Student: I have two chains to start from, the target first and then the binder.
Target, Mut7-C RNAse domain-containing protein: MKCEADAIKFAVDVMLGKLARWLRILGYDTFYNPNLSAMELLKIARDENRLLLTRNKHLLSQADSVQHLLVESNHPKVQLKQVIATFNLDTSSYIFRLCTLCNTEVHPLPKDKLPDNIPKSIRDGTEFFYQCPYCLRVYWKGSHIKRFREFLDSL
Starting binder, a 65-residue minibinder: QDLEEEALFIAAILMSTGDIPPSEEEYAWLEGQLDAFFDPSVTPEQKRQILAIARRILREIRAAQ

Structure prediction before any mutation:
Amino acid sequence: MKCEADAIKFAVDVMLGKLARWLRILGYDTFYNPNLSAMELLKIARDENRLLLTRNKHLLSQADSVQHLLVESNHPKVQLKQVIATFNLDTSSYIFRLCTLCNTEVHPLPKDKLPDNIPKSIRDGTEFFYQCPYCLRVYWKGSHIKRFREFLDSL
Amino acid sequence: QDLEEEALFIAAILMSTGDIPPSEEEYAWLEGQLDAFFDPSVTPEQKRQILAIARRILREIRAAQ
């Protein structure tokens, strides 16, 4: 049985920024802040009940009270495969539900509230729009999103 | 520097904001929206290379229909 996105949250260390981007694309709440110390990261993981993903074995020795995974590779594709397999993540049902930049759920945006600079072809050709409540970036889902998910799975 | 890994990420972002491939007008507008997604260390020449690879990836995905 695949894991639901709301059932799992991640915290990743500074070395795993590219992994964090991919987890967010798949729809998983993933804390990433490269300005934090390792101890500050551990505190966030504990306080917010997040799974800690790290390549730092020393940090793990201090993480007894925090669920964690040692990420074995320095290659983002291999890292992502390890995380997906370890936690049995669903790679299709939650894709693009989060703003990748802000790590927050995007919300439906009525067409009459779209920014004026969106091309008319996009505005007229798209039924549903979404917006990040923090950075206000507007999203919509492309017609080939299913094939993109299949392409990602083949990597 | 792994230009293909960055291009795959940029292709994913383009997928979250439109059809594949975008029209030239849509693509020009989308390129303007992509600056926030590039690593600050990426040079303008590397950006052009990454975008070219991302466009190729998107065309390949469409052709597999």
Where do they meet?

Tutor: Mostly along the binder's first helix. Its Leu8, Phe9, Ala12 and Met15 cover a greasy target patch that includes Trp22, Ile25, Phe148 and Phe151, while Glu6 pairs with the target's Lys18 and Arg21. The second helix lies near target residues Leu101, Asn117 to Pro119, Arg137 and Trp140. The third adds Ile57 and Ile61 against Phe151 and its neighbours. Nothing here has been tested in a lab: the structures are computed, and each verdict is a prediction model's own judgement of the interface.

Student: Take the second helix first. What does methionine in place of Phe37 do?

Tutor: The modelled interface deteriorates, so the starting design remains the incumbent. Phe37 rests on the target's Leu101 and Arg137. Met37 leaves both and touches Tyr139, while its backbone hydrogen-bonds to Arg21. Probably the new contacts don't repay the lost ones.

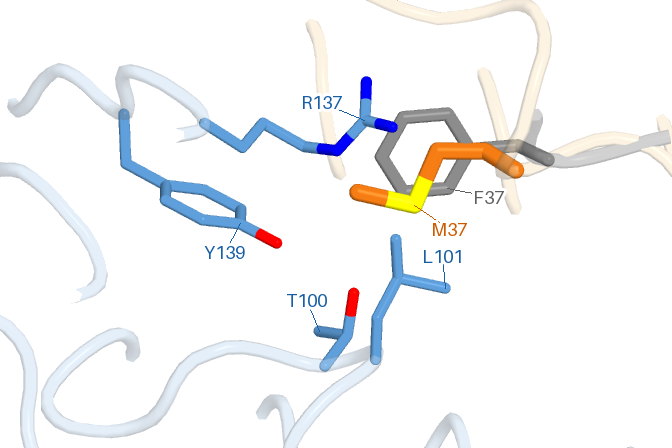
Methionine in place of Phe37, with the old side chain gray, the new one orange, and target residues Thr100, Leu101, Arg137 and Tyr139 blue. Only one of the repeated predictions is pictured each time, with dashes for its possible hydrogen bonds; a bond that most other predictions lack is treated as absent in the text.

Student: And on the first helix, methionine in place of Ala12?

Tutor: That mutant is predicted to destabilize the complex, and the incumbent stays. Ala12 sits against the target's Trp22 and Phe148; Met12 keeps both and adds Ile25 and Phe96. Around it, though, Met15 loses Phe96 and Leu8 loses Leu155. The larger side chain may be crowding its neighbours.

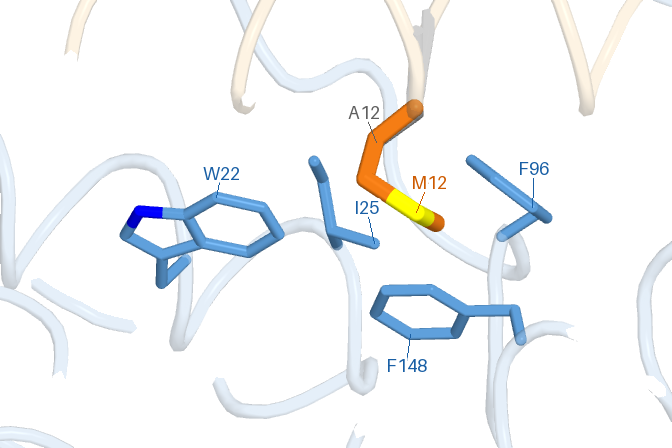
Methionine in place of Ala12, near target residues Trp22, Ile25, Phe96 and Phe148.

Student: Next, three substitutions on that helix together: aspartate in place of Phe9, lysine in place of Ala12 and leucine in place of Met15.

Tutor: The modelled interface deteriorates badly, and the incumbent is kept. Phe9 covers Arg21 and Ile25, and Met15 reaches Phe96, His144, Ile145 and Phe148. The mutant has no trustworthy placement, so its new contacts can't be read. Putting charges against a greasy patch is a likely cause, but the three changes can't be separated.

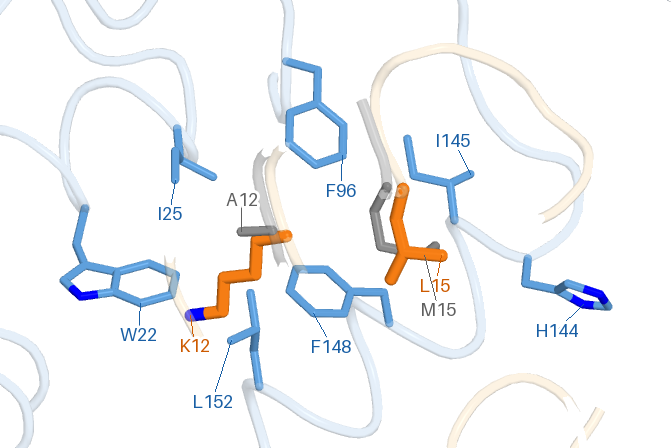
Leucine in place of Met15 and lysine in place of Ala12, laid onto the earlier design's pose, with target residues Trp22, Ile25, Phe96, His144, Ile145, Phe148 and Leu152.

Student: What about isoleucine in place of Phe9, joined by proline in place of Ala36 and lysine in place of Phe37 on the second helix?

Tutor: This mutant is predicted to destabilize the complex strongly; the incumbent holds. Again the model finds no dependable pose. Before the change, Phe9 and Phe37 make the main contacts, and Ala36 only grazes Leu101 and Arg137. Proline tends to disrupt a helix, and Lys37 would bring positive charge towards Arg137, so either could contribute.

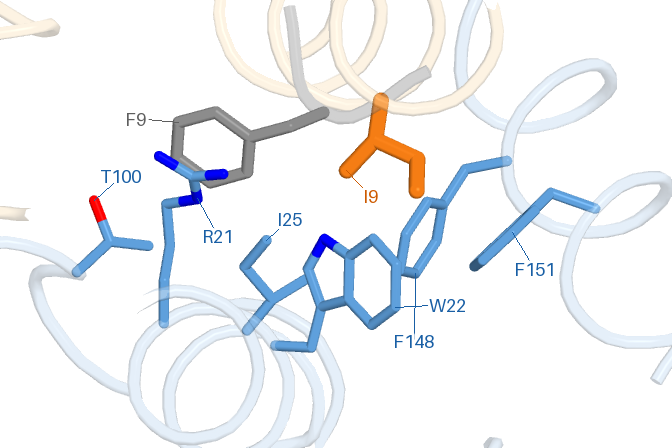
Isoleucine in place of Phe9, with target residues Arg21, Trp22, Ile25, Thr100, Phe148 and Phe151.

Student: Back to the first helix: glutamine in place of Glu6, phenylalanine in place of Leu8 and tryptophan in place of Met15.

Tutor: A large predicted loss, and no change of incumbent. Glu6 starts with salt bridges to Lys18 and Arg21, which an uncharged glutamine can't form. Leu8 starts against Trp22, Phe151, Leu152 and Leu155. The mutant's position is too uncertain to show what replaces these contacts, or which substitution matters most.

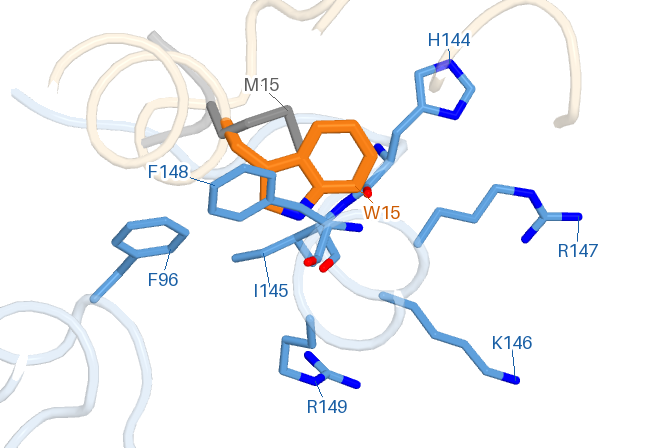
Tryptophan in place of Met15, laid onto the earlier design's pose, with target residues Phe96, His144, Ile145, Lys146, Arg147, Phe148 and Arg149.

Student: On the second helix, consider tyrosine in place of Trp29.

Tutor: The modelled interface improves, and this mutant becomes the incumbent. Tyr29 still covers the target's Asn117, Ile118, Pro119 and Trp140. It gives up Ile122 and a hydrogen bond to the backbone of Asn117, so the contacts don't explain the gain. A smaller aromatic ring may simply fit more easily.

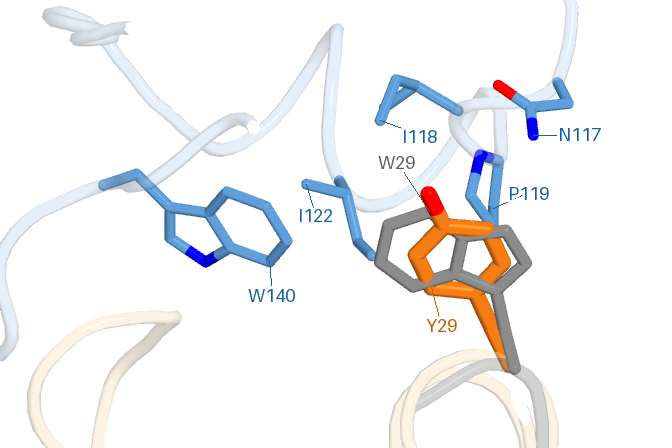
Tyrosine in place of Trp29, beside target residues Asn117, Ile118, Pro119, Ile122 and Trp140.

Student: With Tyr29 in place, try methionine for Phe9, proline for Ala12 and phenylalanine for Leu30, which sits on the second helix.

Tutor: The complex is predicted to be heavily destabilized, so the Tyr29 design stays the incumbent. Phe9, Ala12 and Leu30 all touch the target beforehand, Leu30 through Trp140. Afterwards no reliable pose remains. A proline within the first helix is a plausible culprit, though the other two changes share the suspicion.

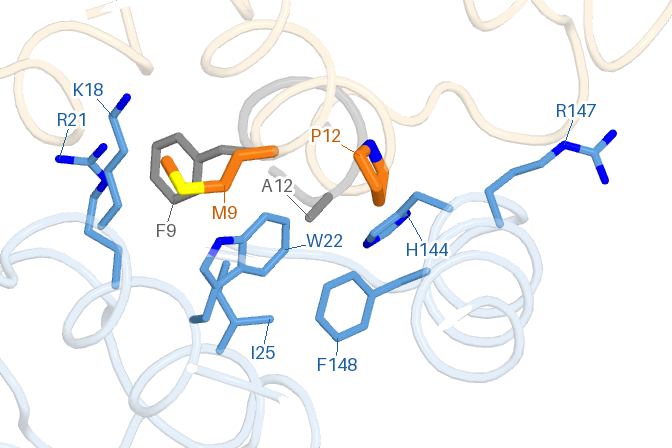
Methionine in place of Phe9 and proline in place of Ala12, with target residues Lys18, Arg21, Trp22, Ile25, His144, Arg147 and Phe148.

Student: Now glutamate in place of Leu8, leucine in place of Ser16 and glutamine in place of Thr17, all on the first helix.

Tutor: The modelled interface improves, giving a new incumbent. Glu8 exchanges most of Leu8's greasy contacts for a salt bridge with the target's Lys77. Leu16 reaches Ile95 and Phe148 as well as Phe96, which Ser16 already touched. Gln17 keeps Trp140 and gains Phe96. Added charge pairing and greasy contact may both help, but this trial can't divide the credit.

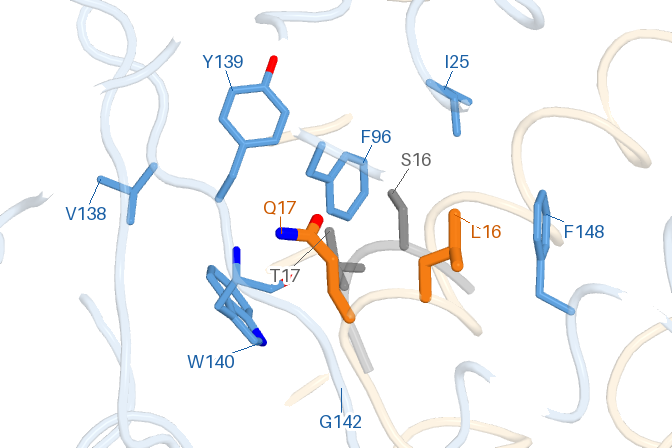
Leucine in place of Ser16 and glutamine in place of Thr17, with the old binder laid onto the new pose and target residues Ile25, Phe96, Val138, Tyr139, Trp140, Gly142 and Phe148.

Student: From that design, what follows from tyrosine in place of Ala12?

Tutor: The modelled interface deteriorates sharply, and the incumbent is unchanged. Tyr12 touches the same target residues as Ala12: Trp22, Phe148 and Phe151. Nearby, Glu6 loses its salt bridge with Lys18 and Met15 loses Phe151. As with Met12, bulk is the likely problem.

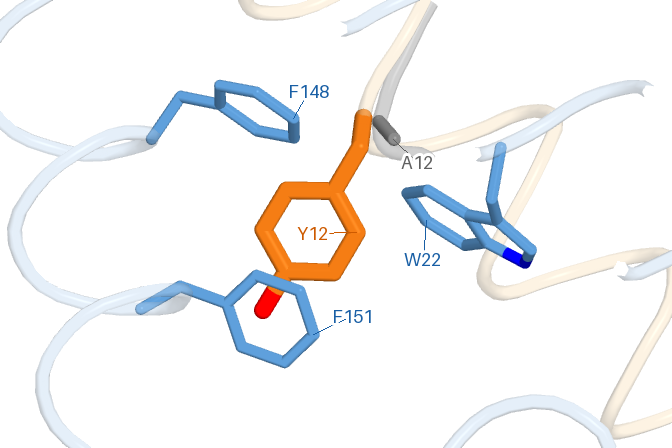
Tyrosine in place of Ala12, against target residues Trp22, Phe148 and Phe151.

Student: Then lysine in place of Gln17, aspartate in place of Ile20 in the loop after the first helix, and leucine in place of Phe37.

Tutor: This mutant is predicted to be much less stable as a complex; the incumbent stays. Lys17 gains a hydrogen bond to the backbone of Val138, and Asp20 trades its contacts with His144 and Arg147 for a salt bridge with Arg147. Leu37, however, loses Leu101 and Arg137, as Met37 did. That loss may weigh on the result, but the trial doesn't isolate it.

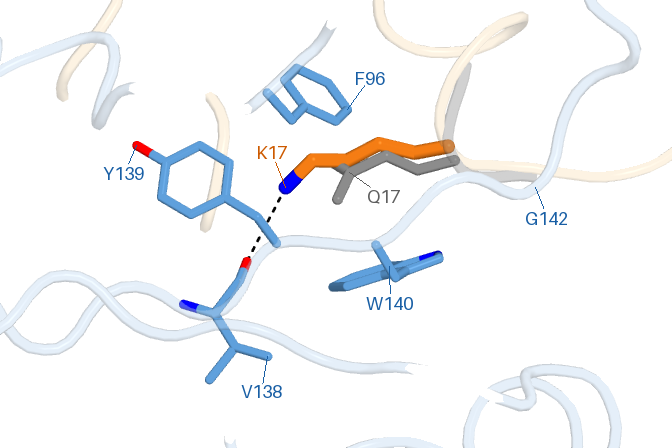
Lysine in place of Gln17, near target residues Phe96, Val138, Tyr139, Trp140 and Gly142.

Student: Three on the second helix: serine in place of Glu25, tyrosine in place of Leu30 and tryptophan in place of Ala36.

Tutor: Another large deterioration, with the incumbent retained. Ser25 loses Glu25's contact with Pro119 and hydrogen bond to Ser121. Tyr30 still meets Trp140, and Trp36 adds Arg137 to Leu101. Meanwhile, neighbouring Phe37 loses Thr100 and Leu101, perhaps because the large Trp36 displaces it.

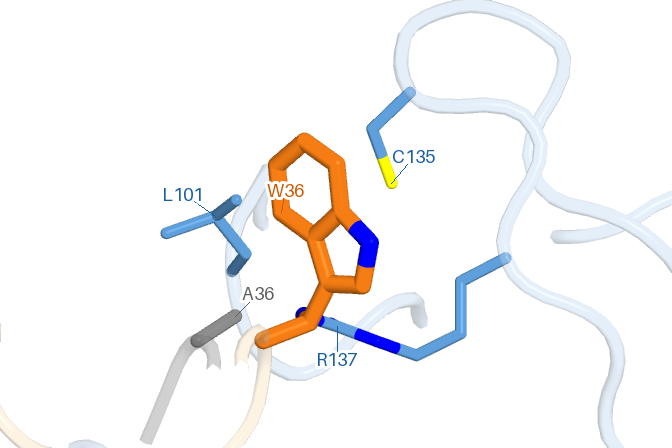
Tryptophan in place of Ala36, with target residues Leu101, Cys135 and Arg137.

Student: How about phenylalanine in place of Met15, asparagine in place of Tyr29 and tyrosine in place of Phe37?

Tutor: The complex is predicted to be strongly destabilized, and the incumbent survives. The binder shifts to a different pose: Phe15 now meets Arg137 and Tyr139, Tyr37 meets Trp22 and Phe151, and Asn29 has no steady contact. Small, polar Asn29 can't replace an aromatic ring, which may contribute, but no single change can be blamed.

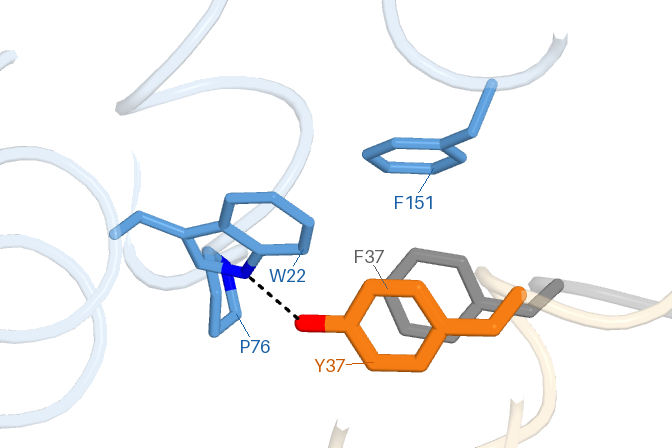
Tyrosine in place of Phe37, with the old binder laid onto the new pose and target residues Trp22, Pro76 and Phe151.

Student: Next, methionine in place of Asp2 near the start of the first helix, alanine in place of Ile20 and alanine in place of Tyr29.

Tutor: The modelled interface deteriorates, though less severely than in the last trial, and the incumbent stays. Asp2 loses its salt bridge with Lys18, Ala20 leaves His144 and Arg147, and Ala29 keeps only Pro119. All three changes remove contact, so the loss is unsurprising but shared.

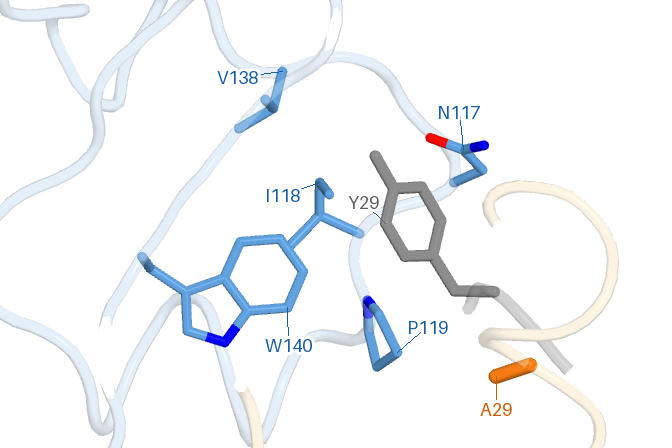
Alanine in place of Tyr29, near target residues Asn117, Ile118, Pro119, Val138 and Trp140.

Student: And alanine in place of Leu16, alone?

Tutor: It is predicted to destabilize the complex, so Leu16 remains in the incumbent. Ala16 still touches Phe96 and Phe148 but loses Ile95. The shorter side chain probably covers less of this greasy spot. Tested by itself, this substitution supports leucine here.

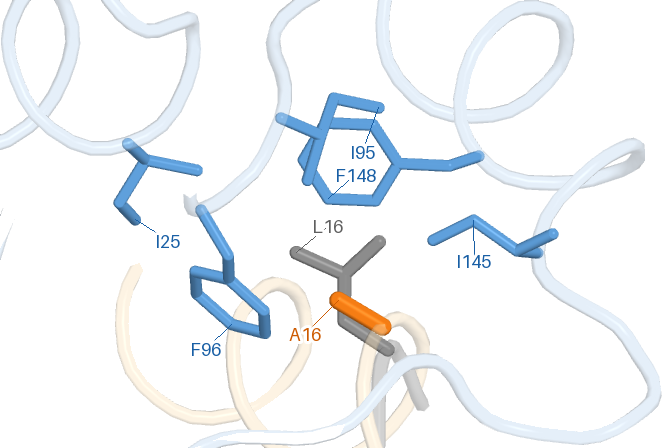
Alanine in place of Leu16, beside target residues Ile25, Ile95, Phe96, Ile145 and Phe148.

Student: Consider tyrosine in place of Phe9, threonine in place of Ser23 in the loop and glutamate in place of Phe37.

Tutor: The modelled interface improves, and the mutant becomes the incumbent. Tyr9 keeps Arg21, Trp22 and Ile25. Position 23 has no steady contact before or after. Glu37 holds on to Leu101 and Arg137, adding a salt bridge with Arg137 and a hydrogen bond to Thr100. The opposite charges are a likely benefit, though the three changes arrive together.

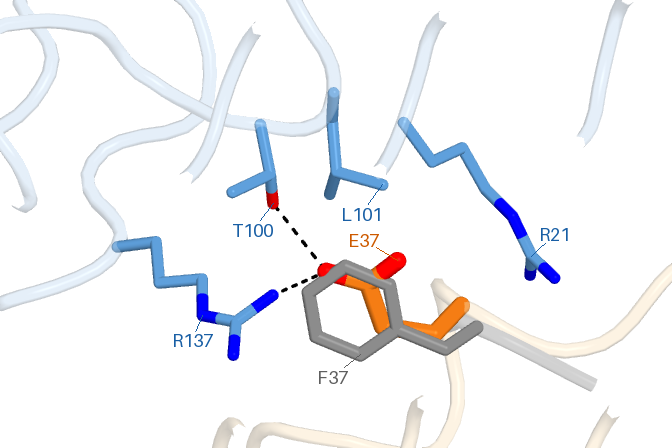
Glutamate in place of Phe37, with target residues Arg21, Thr100, Leu101 and Arg137.

Student: Finally, tyrosine in place of Gln17, isoleucine in place of Glu25 and tyrosine in place of Arg62 on the third helix?

Tutor: The modelled interface deteriorates greatly, and the incumbent stands. Tyr17 gains Tyr139 and a hydrogen bond to the backbone of Val138, and Ile25 keeps Pro119. Elsewhere, Ile20 loses Arg147 and Ile57 loses Phe151. These modest losses don't fully explain so large a drop.

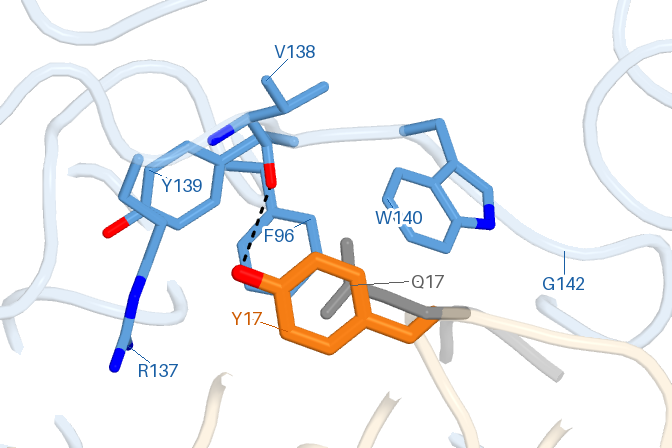
Tyrosine in place of Gln17, with target residues Phe96, Arg137, Val138, Tyr139, Trp140 and Gly142.

Student: So which design finishes best?

Tutor: The one carrying Glu8, Tyr9, Leu16, Gln17, Thr23, Tyr29 and Glu37. Its interface is predicted with confidence and rated far better than the start's, though whether it really binds is unknown.
Final binder: QDLEEEAEYIAAILMLQGDIPPTEEEYAYLEGQLDAEFDPSVTPEQKRQILAIARRILREIRAAQ

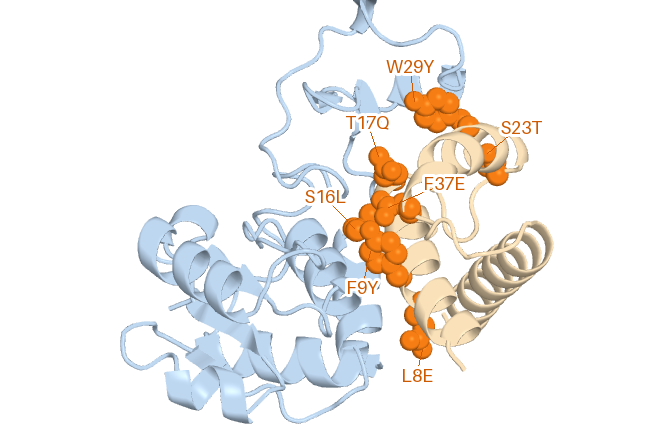
The whole final complex, with the target pale blue, the binder pale orange and the side chains that differ from the start as orange spheres.

Student: What does this target want from a binder?

Tutor: The predictions favor a first helix that is greasy where it meets Trp22, Phe96, Phe148 and Phe151, with acids at its edge. Position 12 wants to stay small: methionine and tyrosine each fail alone. Position 16 wants leucine, since alanine alone does worse. Met15 is best kept, although its replacements were only tried in company. An aromatic at position 9 looks sensible, with the same caution. Acids at 5, 6 and 8 suit Lys18, Arg21 and Lys77.

On the second helix, tyrosine is favored at 29, where it beats tryptophan directly; alanine and asparagine appear only in losing combinations. Position 37 should keep its hold on Leu101 and Arg137, and glutamate does so while adding opposite charge, though its benefit was never isolated. Things to avoid are bulk at position 12 and, more tentatively, proline within the helices, charge facing the greasy patch, and lysine near Arg137. Extra contacts alone are no guarantee: several losing mutants gain some.